# Mutating a minibinder against a Bacteroidota galectin domain-containing protein

The target was a galectin domain-containing protein from Bacteroidota, and the sequence used may represent just one of its domains.

Target sequence: MIEGEKYTEDVKTYFNYLITEFGFRMSNEKIRCNAFYDLQYSDGNRIVSVSYENIEDYLQVIVYMLQNGKLPDYDDKTKTLHLNRLNAQVMSIIDRNEIGLNNEFIVKFNPKLEIEKQWLKSAKELRLCLKHFKEIQ

Starting minibinder, 70 residues: MSLAEELTKKYADMANDYPSPELAEKRTKKFIEYLAQAEENGKLEEMKEVTINHVYKRKYDFEDERRRRQ

A model of the two together, with the target as the first chain:
Amino acid sequence: MIEGEKYTEDVKTYFNYLITEFGFRMSNEKIRCNAFYDLQYSDGNRIVSVSYENIEDYLQVIVYMLQNGKLPDYDDKTKTLHLNRLNAQVMSIIDRNEIGLNNEFIVKFNPKLEIEKQWLKSAKELRLCLKHFKEIQ
Amino acid sequence: MSLAEELTKKYADMANDYPSPELAEKRTKKFIEYLAQAEENGKLEEMKEVTINHVYKRKYDFEDERRRRQ
């Protein structure tokens, strides 16, 4: 079981590039008991949701494309963009050398727990997807 | 039916989508433990959002996983 404060600290650390490289700002923070945590970042047109739930130890990273300031439905295939799909798209067009360069992202962090390593991997994957976002949309 | 019983039933119904009855039972017991803690702390209403989010997203994620395995 991961505590909400630990989750929040780790996610803010690993995903800080959303703010410093891509112009996002923290727009929402949800802590629901010790069961579910969701940190959201907005750039005015998109919301990046980084959520975790302790029941299944399951992290989700989703990019929502806002329409009239409104979140799309979770199952909207064109506006609700799951990391695993974005990653598959970027890997189909990217140079292997760029993958190697992006792996240097994780060198500056020292995760201790296996779950933290998974969170960091998701942060790394999203970073590459955001760099190529227009190309894979 | 109490709120705790309603949420337990919603979670248990979704758990039938798991690959094995053993995993479904394990996850349902864990969910019930979180419900009990939330009820003791006066936060049972927060578990509505947890339950809805979990059930809704898990159905979508199961469908997406099957498509990729074709």

The site spanned several target strands and loops, including the stretches from Arg32 to Phe36 and from Glu53 to Gln60, and reached Tyr74 and the helical Arg85. The binder faced it mainly with helices 2 and 3. All structures and effects on binding described here were computed, not measured in experiments.

## 1. E46K + E49R + D61E

The variant E46K + E49R + D61E greatly underperformed the starting design in silico, and it could not be placed reliably on the target. In the starting binder, Glu46 had rested against target Arg32 and Cys33, Glu49 had formed salt bridges with target Lys30 and Arg32, and Asp61 had hydrogen-bonded to target Tyr58 and Gln60. Two new positive charges facing a basic patch probably caused repulsion, although the longer Glu61 may have contributed.

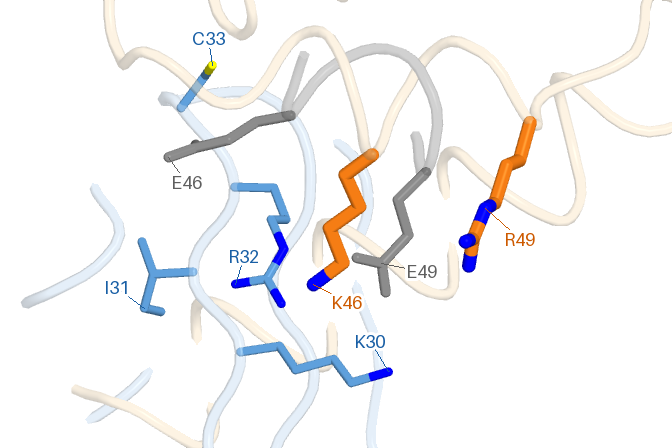
E49R and E46K, laid onto the earlier pose, are shown with old side chains in gray, new ones in orange and target Lys30, Arg32 and Cys33 in blue. These views use one predicted model apiece and draw its polar contacts as dashes; the description keeps to bonds found in a majority of the models.

## 2. D64E

Predicted affinity increased greatly with D64E, which became the best design so far. Like the aspartate before it, this helix 3 glutamate hydrogen-bonded to target Asn84 and formed a salt bridge with target Arg85. The extra methylene may have allowed a more relaxed geometry, but the unchanged partners do not explain so large a gain.

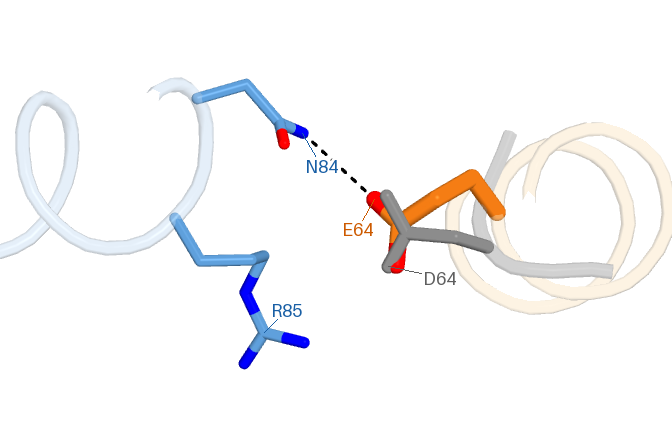
D64E is shown beside target Asn84 and Arg85.

## 3. R27P + Y34F

Adding R27P + Y34F gave a variant superior by the score, and both helix 2 mutations were carried forward. Binder Pro27 still touched target Glu56 but lacked the arginine's hydrogen bond to the backbone of target Ile55. Binder Phe34 kept the tyrosine's contacts with target Asn34, Ala35, Asn54 and Ile55 and added Met1. A ring without a hydroxyl may suit this partly nonpolar surface, but neither mutation was tested alone.

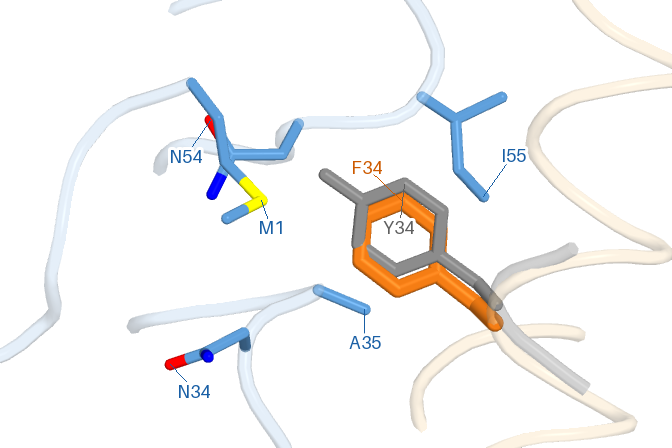
Y34F is shown among target Met1, Asn34, Ala35, Asn54 and Ile55.

## 4. K30L + A38K + D61F

K30L + A38K + D61F was predicted to be strongly deleterious, and no trustworthy model of the complex emerged. Leucine could not reproduce binder Lys30's salt bridge to target Asp57 or its hydrogen bond to the backbone of target Asn54. Nor could phenylalanine replace binder Asp61's hydrogen bond to target Tyr58. Meanwhile, binder Ala38, which had only grazed target Cys33, became long and charged. Any of these could have been costly.

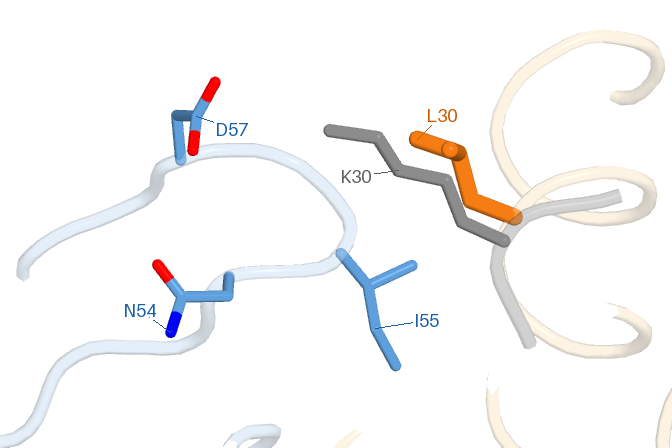
K30L is shown near target Asn54, Ile55 and Asp57.

## 5. Y18N + K57S + R67N

With Y18N + K57S + R67N, predicted affinity decreased sharply. The binder's loop residue Tyr18 had hydrogen-bonded to target Glu56, whereas asparagine found no lasting partner. Binder Ser57 still touched target Tyr58 and hydrogen-bonded to Gln60, but no longer reached Glu53. Binder Asn67 removed a positive charge near target Arg85, along with most of that contact. Together, the shorter side chains probably gave up too much of the interface.

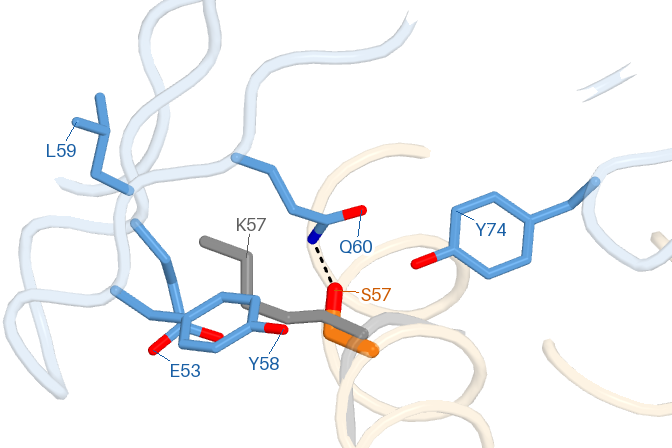
K57S is shown with target Glu53, Tyr58, Gln60 and Tyr74.

## 6. Y60I

On its own, Y60I underperformed the best design so far in silico. Binder Tyr60 in helix 3 had leaned on target His82 and Asn84, hydrogen-bonding to the latter. Isoleucine met target Tyr74 and Asp75 instead, which apparently did not make up for the lost ring and hydroxyl.

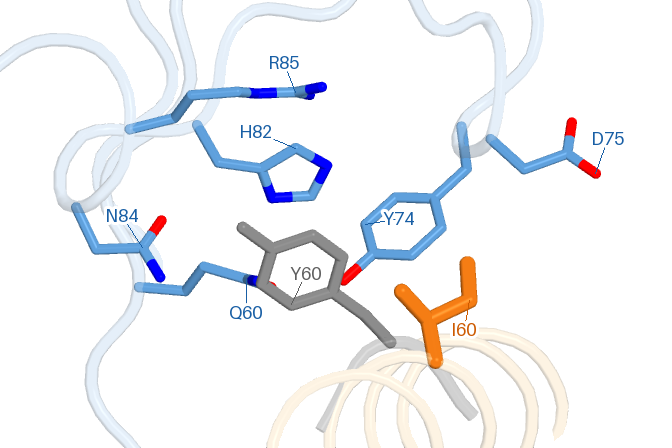
Y60I is shown with target Tyr74, Asp75, His82 and Asn84.

## 7. P27F + N53D + Y60I

The combination P27F + N53D + Y60I was inferior by the score. Binder Phe27 added contact with target Ile55, and binder Ile60 settled against target Ile62, Tyr64, Tyr74 and Thr80. Binder Asp53 formed salt bridges with target Lys30 and Arg32, but binder Glu49 lost its bridge to the same lysine. The two acids may have competed, and Y60I may again have carried a cost.

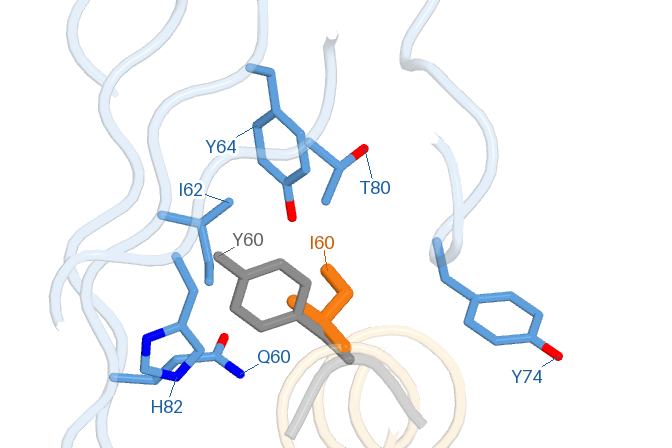
Y60I is shown near target Ile62, Tyr64, Tyr74 and Thr80, with the old binder laid onto the new pose.

## 8. H54W

H54W was predicted to be deleterious. In helix 3, binder His54 had hydrogen-bonded to target Glu53 while lying against Ile55 and Glu56. Tryptophan touched all three target residues but made no hydrogen bond, suggesting that bulk could not substitute for a well-placed donor among these carboxylates.

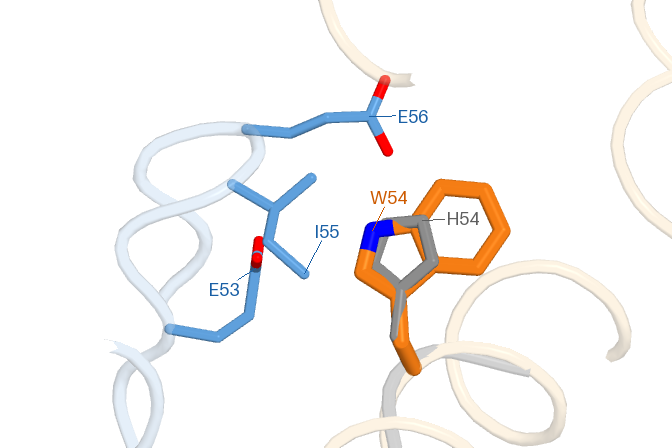
H54W is shown against target Glu53, Ile55 and Glu56.

## 9. P27Y + F31H + Y60I

P27Y + F31H + Y60I outperformed the best design so far in silico and took its place. Binder Tyr27 covered target Ile55 as well as Glu56, and binder His31 pressed against the same isoleucine, which phenylalanine had only brushed. Binder Ile60 again exchanged target His82 and Asn84 for Tyr74 and Asp75. Since Y60I alone had been unfavorable, the gain plausibly came from the helix 2 pair, or from the way all three worked together.

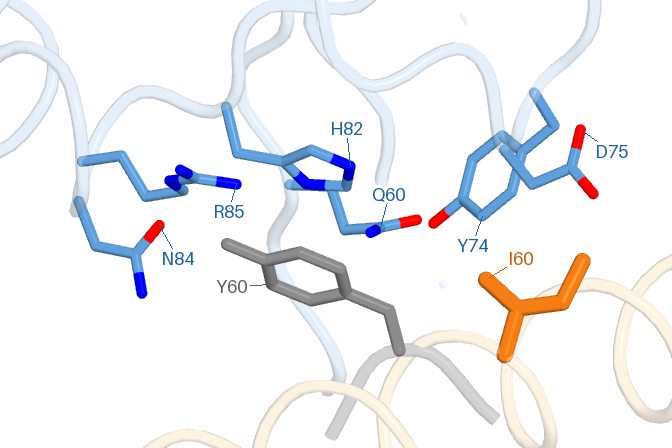
Y60I is shown among target Tyr74, Asp75, His82 and Asn84.

## 10. Y27F + H31F + F34Y

Predicted affinity decreased with Y27F + H31F + F34Y. All three binder rings still contacted target Ile55, while position 34 traded target Met1 and Asn54 for Asn34. The result fitted a preference for phenylalanine at binder position 34, but such small contact changes did not identify a cause.

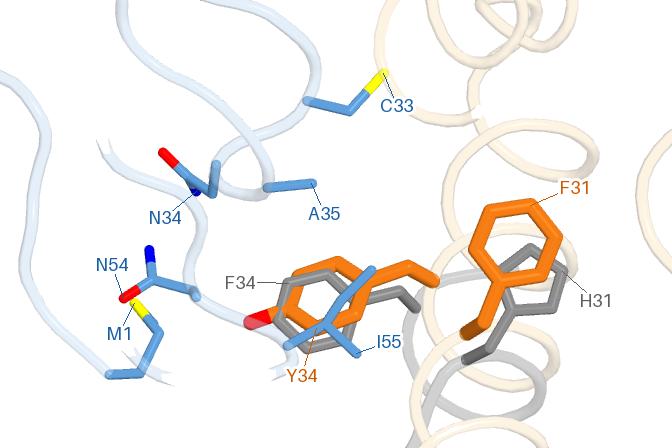
F34Y and H31F are shown with target Met1, Asn34, Ala35, Asn54 and Ile55.

## 11. Y27R + F34R + R68Y

By the score, Y27R + F34R + R68Y was far inferior. Binder Arg27 and Arg34 formed salt bridges with target Glu56 and Glu53, respectively, while binder Tyr68 hardly reached target Arg85. The binder also shifted, and its Glu46 lost contact with target Arg32 and a hydrogen bond to the backbone of target Cys33. The new charge pairs apparently did not repay the lost aromatic packing and disturbed contacts.

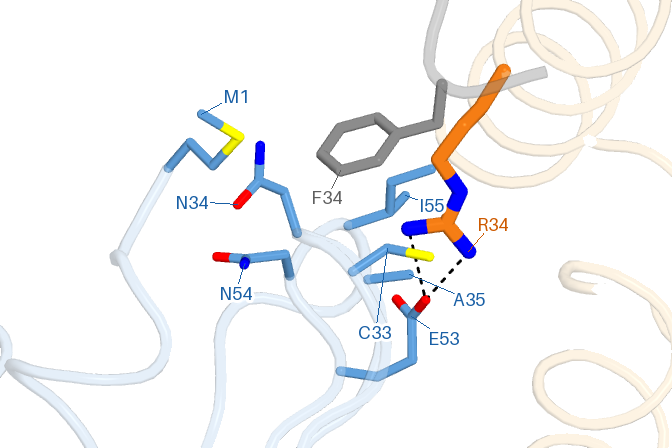
F34R is shown with target Met1, Ala35, Glu53 and Ile55.

## 12. E46R + R68K

E46R + R68K underperformed severely in silico, leaving the binder's placement uncertain. R68K preserved the charge near target Arg85, whereas E46R reversed the charge beside target Arg32. As in variant 1, repulsion at binder position 46 was a likely cause, though neither variant isolated it.

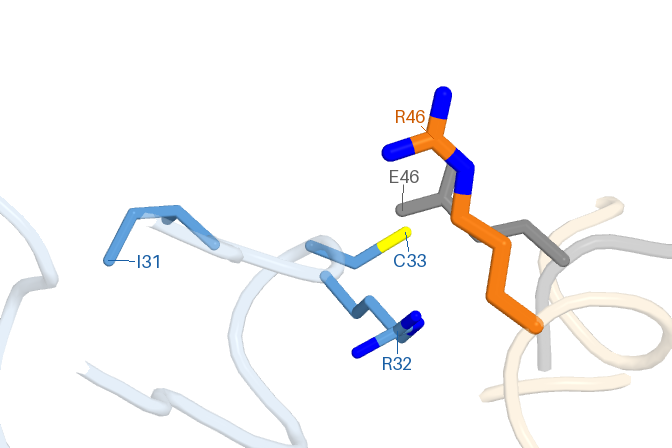
E46R is shown beside target Ile31, Arg32 and Cys33.

## 13. H54Y

H54Y was predicted to be roughly neutral and was not carried forward. The binder shifted, with Tyr54 touching target Phe36 and Glu53 and preserving the histidine's hydrogen bond to target Glu56. Keeping a bond to a carboxylate may explain why tyrosine was tolerated where tryptophan, in an earlier background, was not.

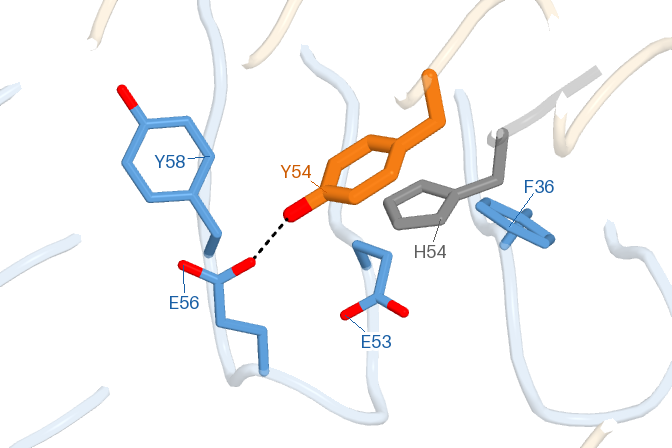
H54Y is shown among target Phe36, Glu53, Glu56 and Tyr58.

## 14. K57F + D61H

A large decrease in predicted affinity followed K57F + D61H. Binder Phe57 kept the lysine's contact with target Tyr74 and added Gln60, Ile62 and His82. However, binder Asp61 had hydrogen-bonded to target Tyr58, Gln60 and Tyr74, and histidine merely skimmed the first of these. Losing that polar network probably outweighed the added packing.

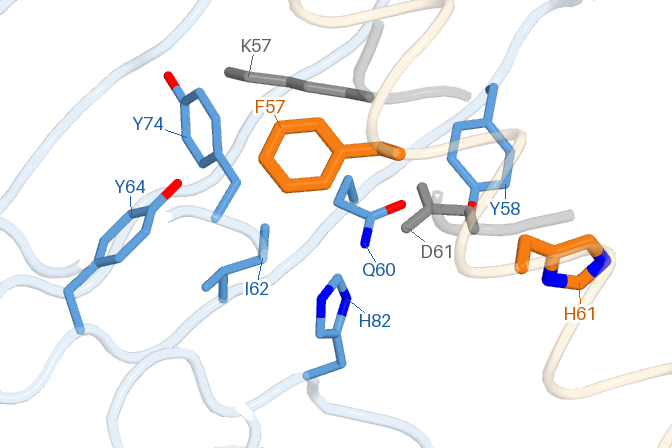
K57F and D61H are shown with target Tyr58, Gln60, Ile62, Tyr74 and His82.

## 15. R58K

R58K left predicted affinity about the same, so arginine stayed. The lysine in helix 3 kept the salt bridge to target Glu56 but lost contact with target Tyr58, suggesting that charge mattered more here than shape.

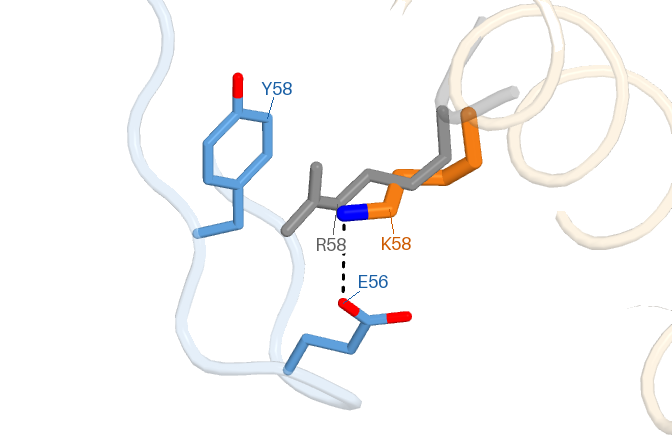
R58K is shown beside target Glu56 and Tyr58.

## 16. H31F + H54R + K57W

H31F + H54R + K57W was predicted to be highly deleterious. Binder Phe31 stayed on target Ile55, binder Arg54 formed a salt bridge with target Glu56, and binder Trp57 left target Tyr74 for Gln60 and Ile62. Nearby, binder Val50, Arg58 and Ile60 each lost contacts. The larger side chains may have unsettled helix 3, but the contacts offered no clear explanation.

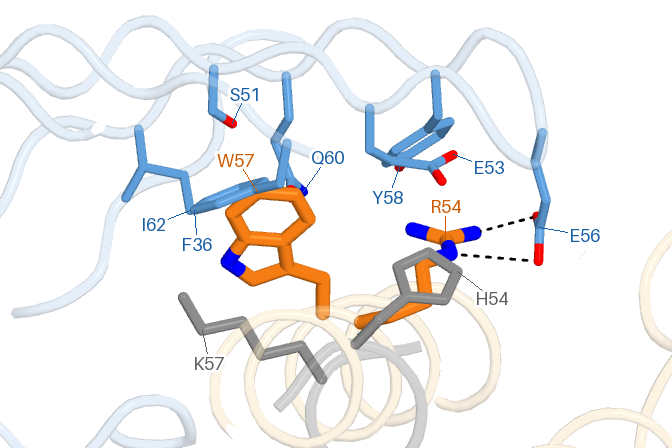
H54R and K57W are shown with target Glu53, Glu56, Tyr58, Gln60 and Ile62.

## What this target wants from a binder

The best design overall was variant 9, far superior to the start by the score and with a confidently modelled interface. Relative to the start, it carried R27Y + F31H + Y34F + Y60I + D64E.

Final sequence: MSLAEELTKKYADMANDYPSPELAEKYTKKHIEFLAQAEENGKLEEMKEVTINHVYKRKIDFEEERRRRQ

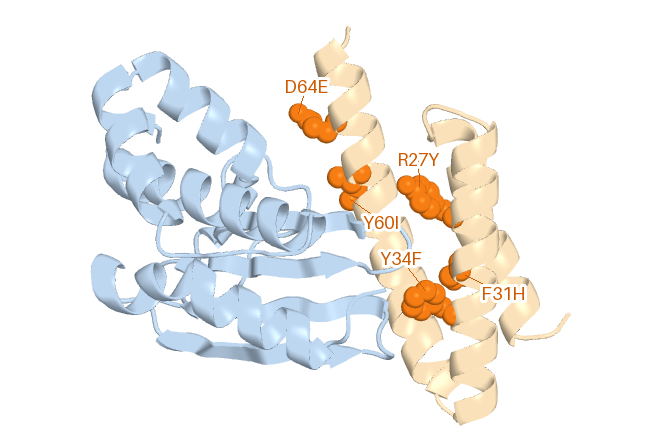
The final complex is shown with the target in pale blue, the binder in pale orange and side chains that differ from the start as orange spheres.

On binder helix 2, the predictions favored rings around target Ile55, with Tyr27, His31 and Phe34 the best combination tried, alongside binder Lys30. Around target Glu56, they favored hydrogen-bond donors and positive charge: binder Tyr18, histidine or tyrosine at 54, and arginine or lysine at 58.

Elsewhere on helix 3, they favored acids: binder Glu46 and Glu49 facing target Arg32, and binder Asp61 facing target Tyr58, Gln60 and Tyr74. Glutamate at binder position 64 gave the only large gain from a single mutation, although it was not among the final model's contacts. Isoleucine at 60 was part of a gain only together with Tyr27 and His31.

The predictions argued against tryptophan at binder position 54. On the weaker evidence of combined mutations, they also disfavored positive charge at 46 and 49, arginine at 34, and replacing Lys57 or Asp61. Extra packing or new salt bridges generally did not raise predicted affinity when established polar contacts were disrupted at the same time.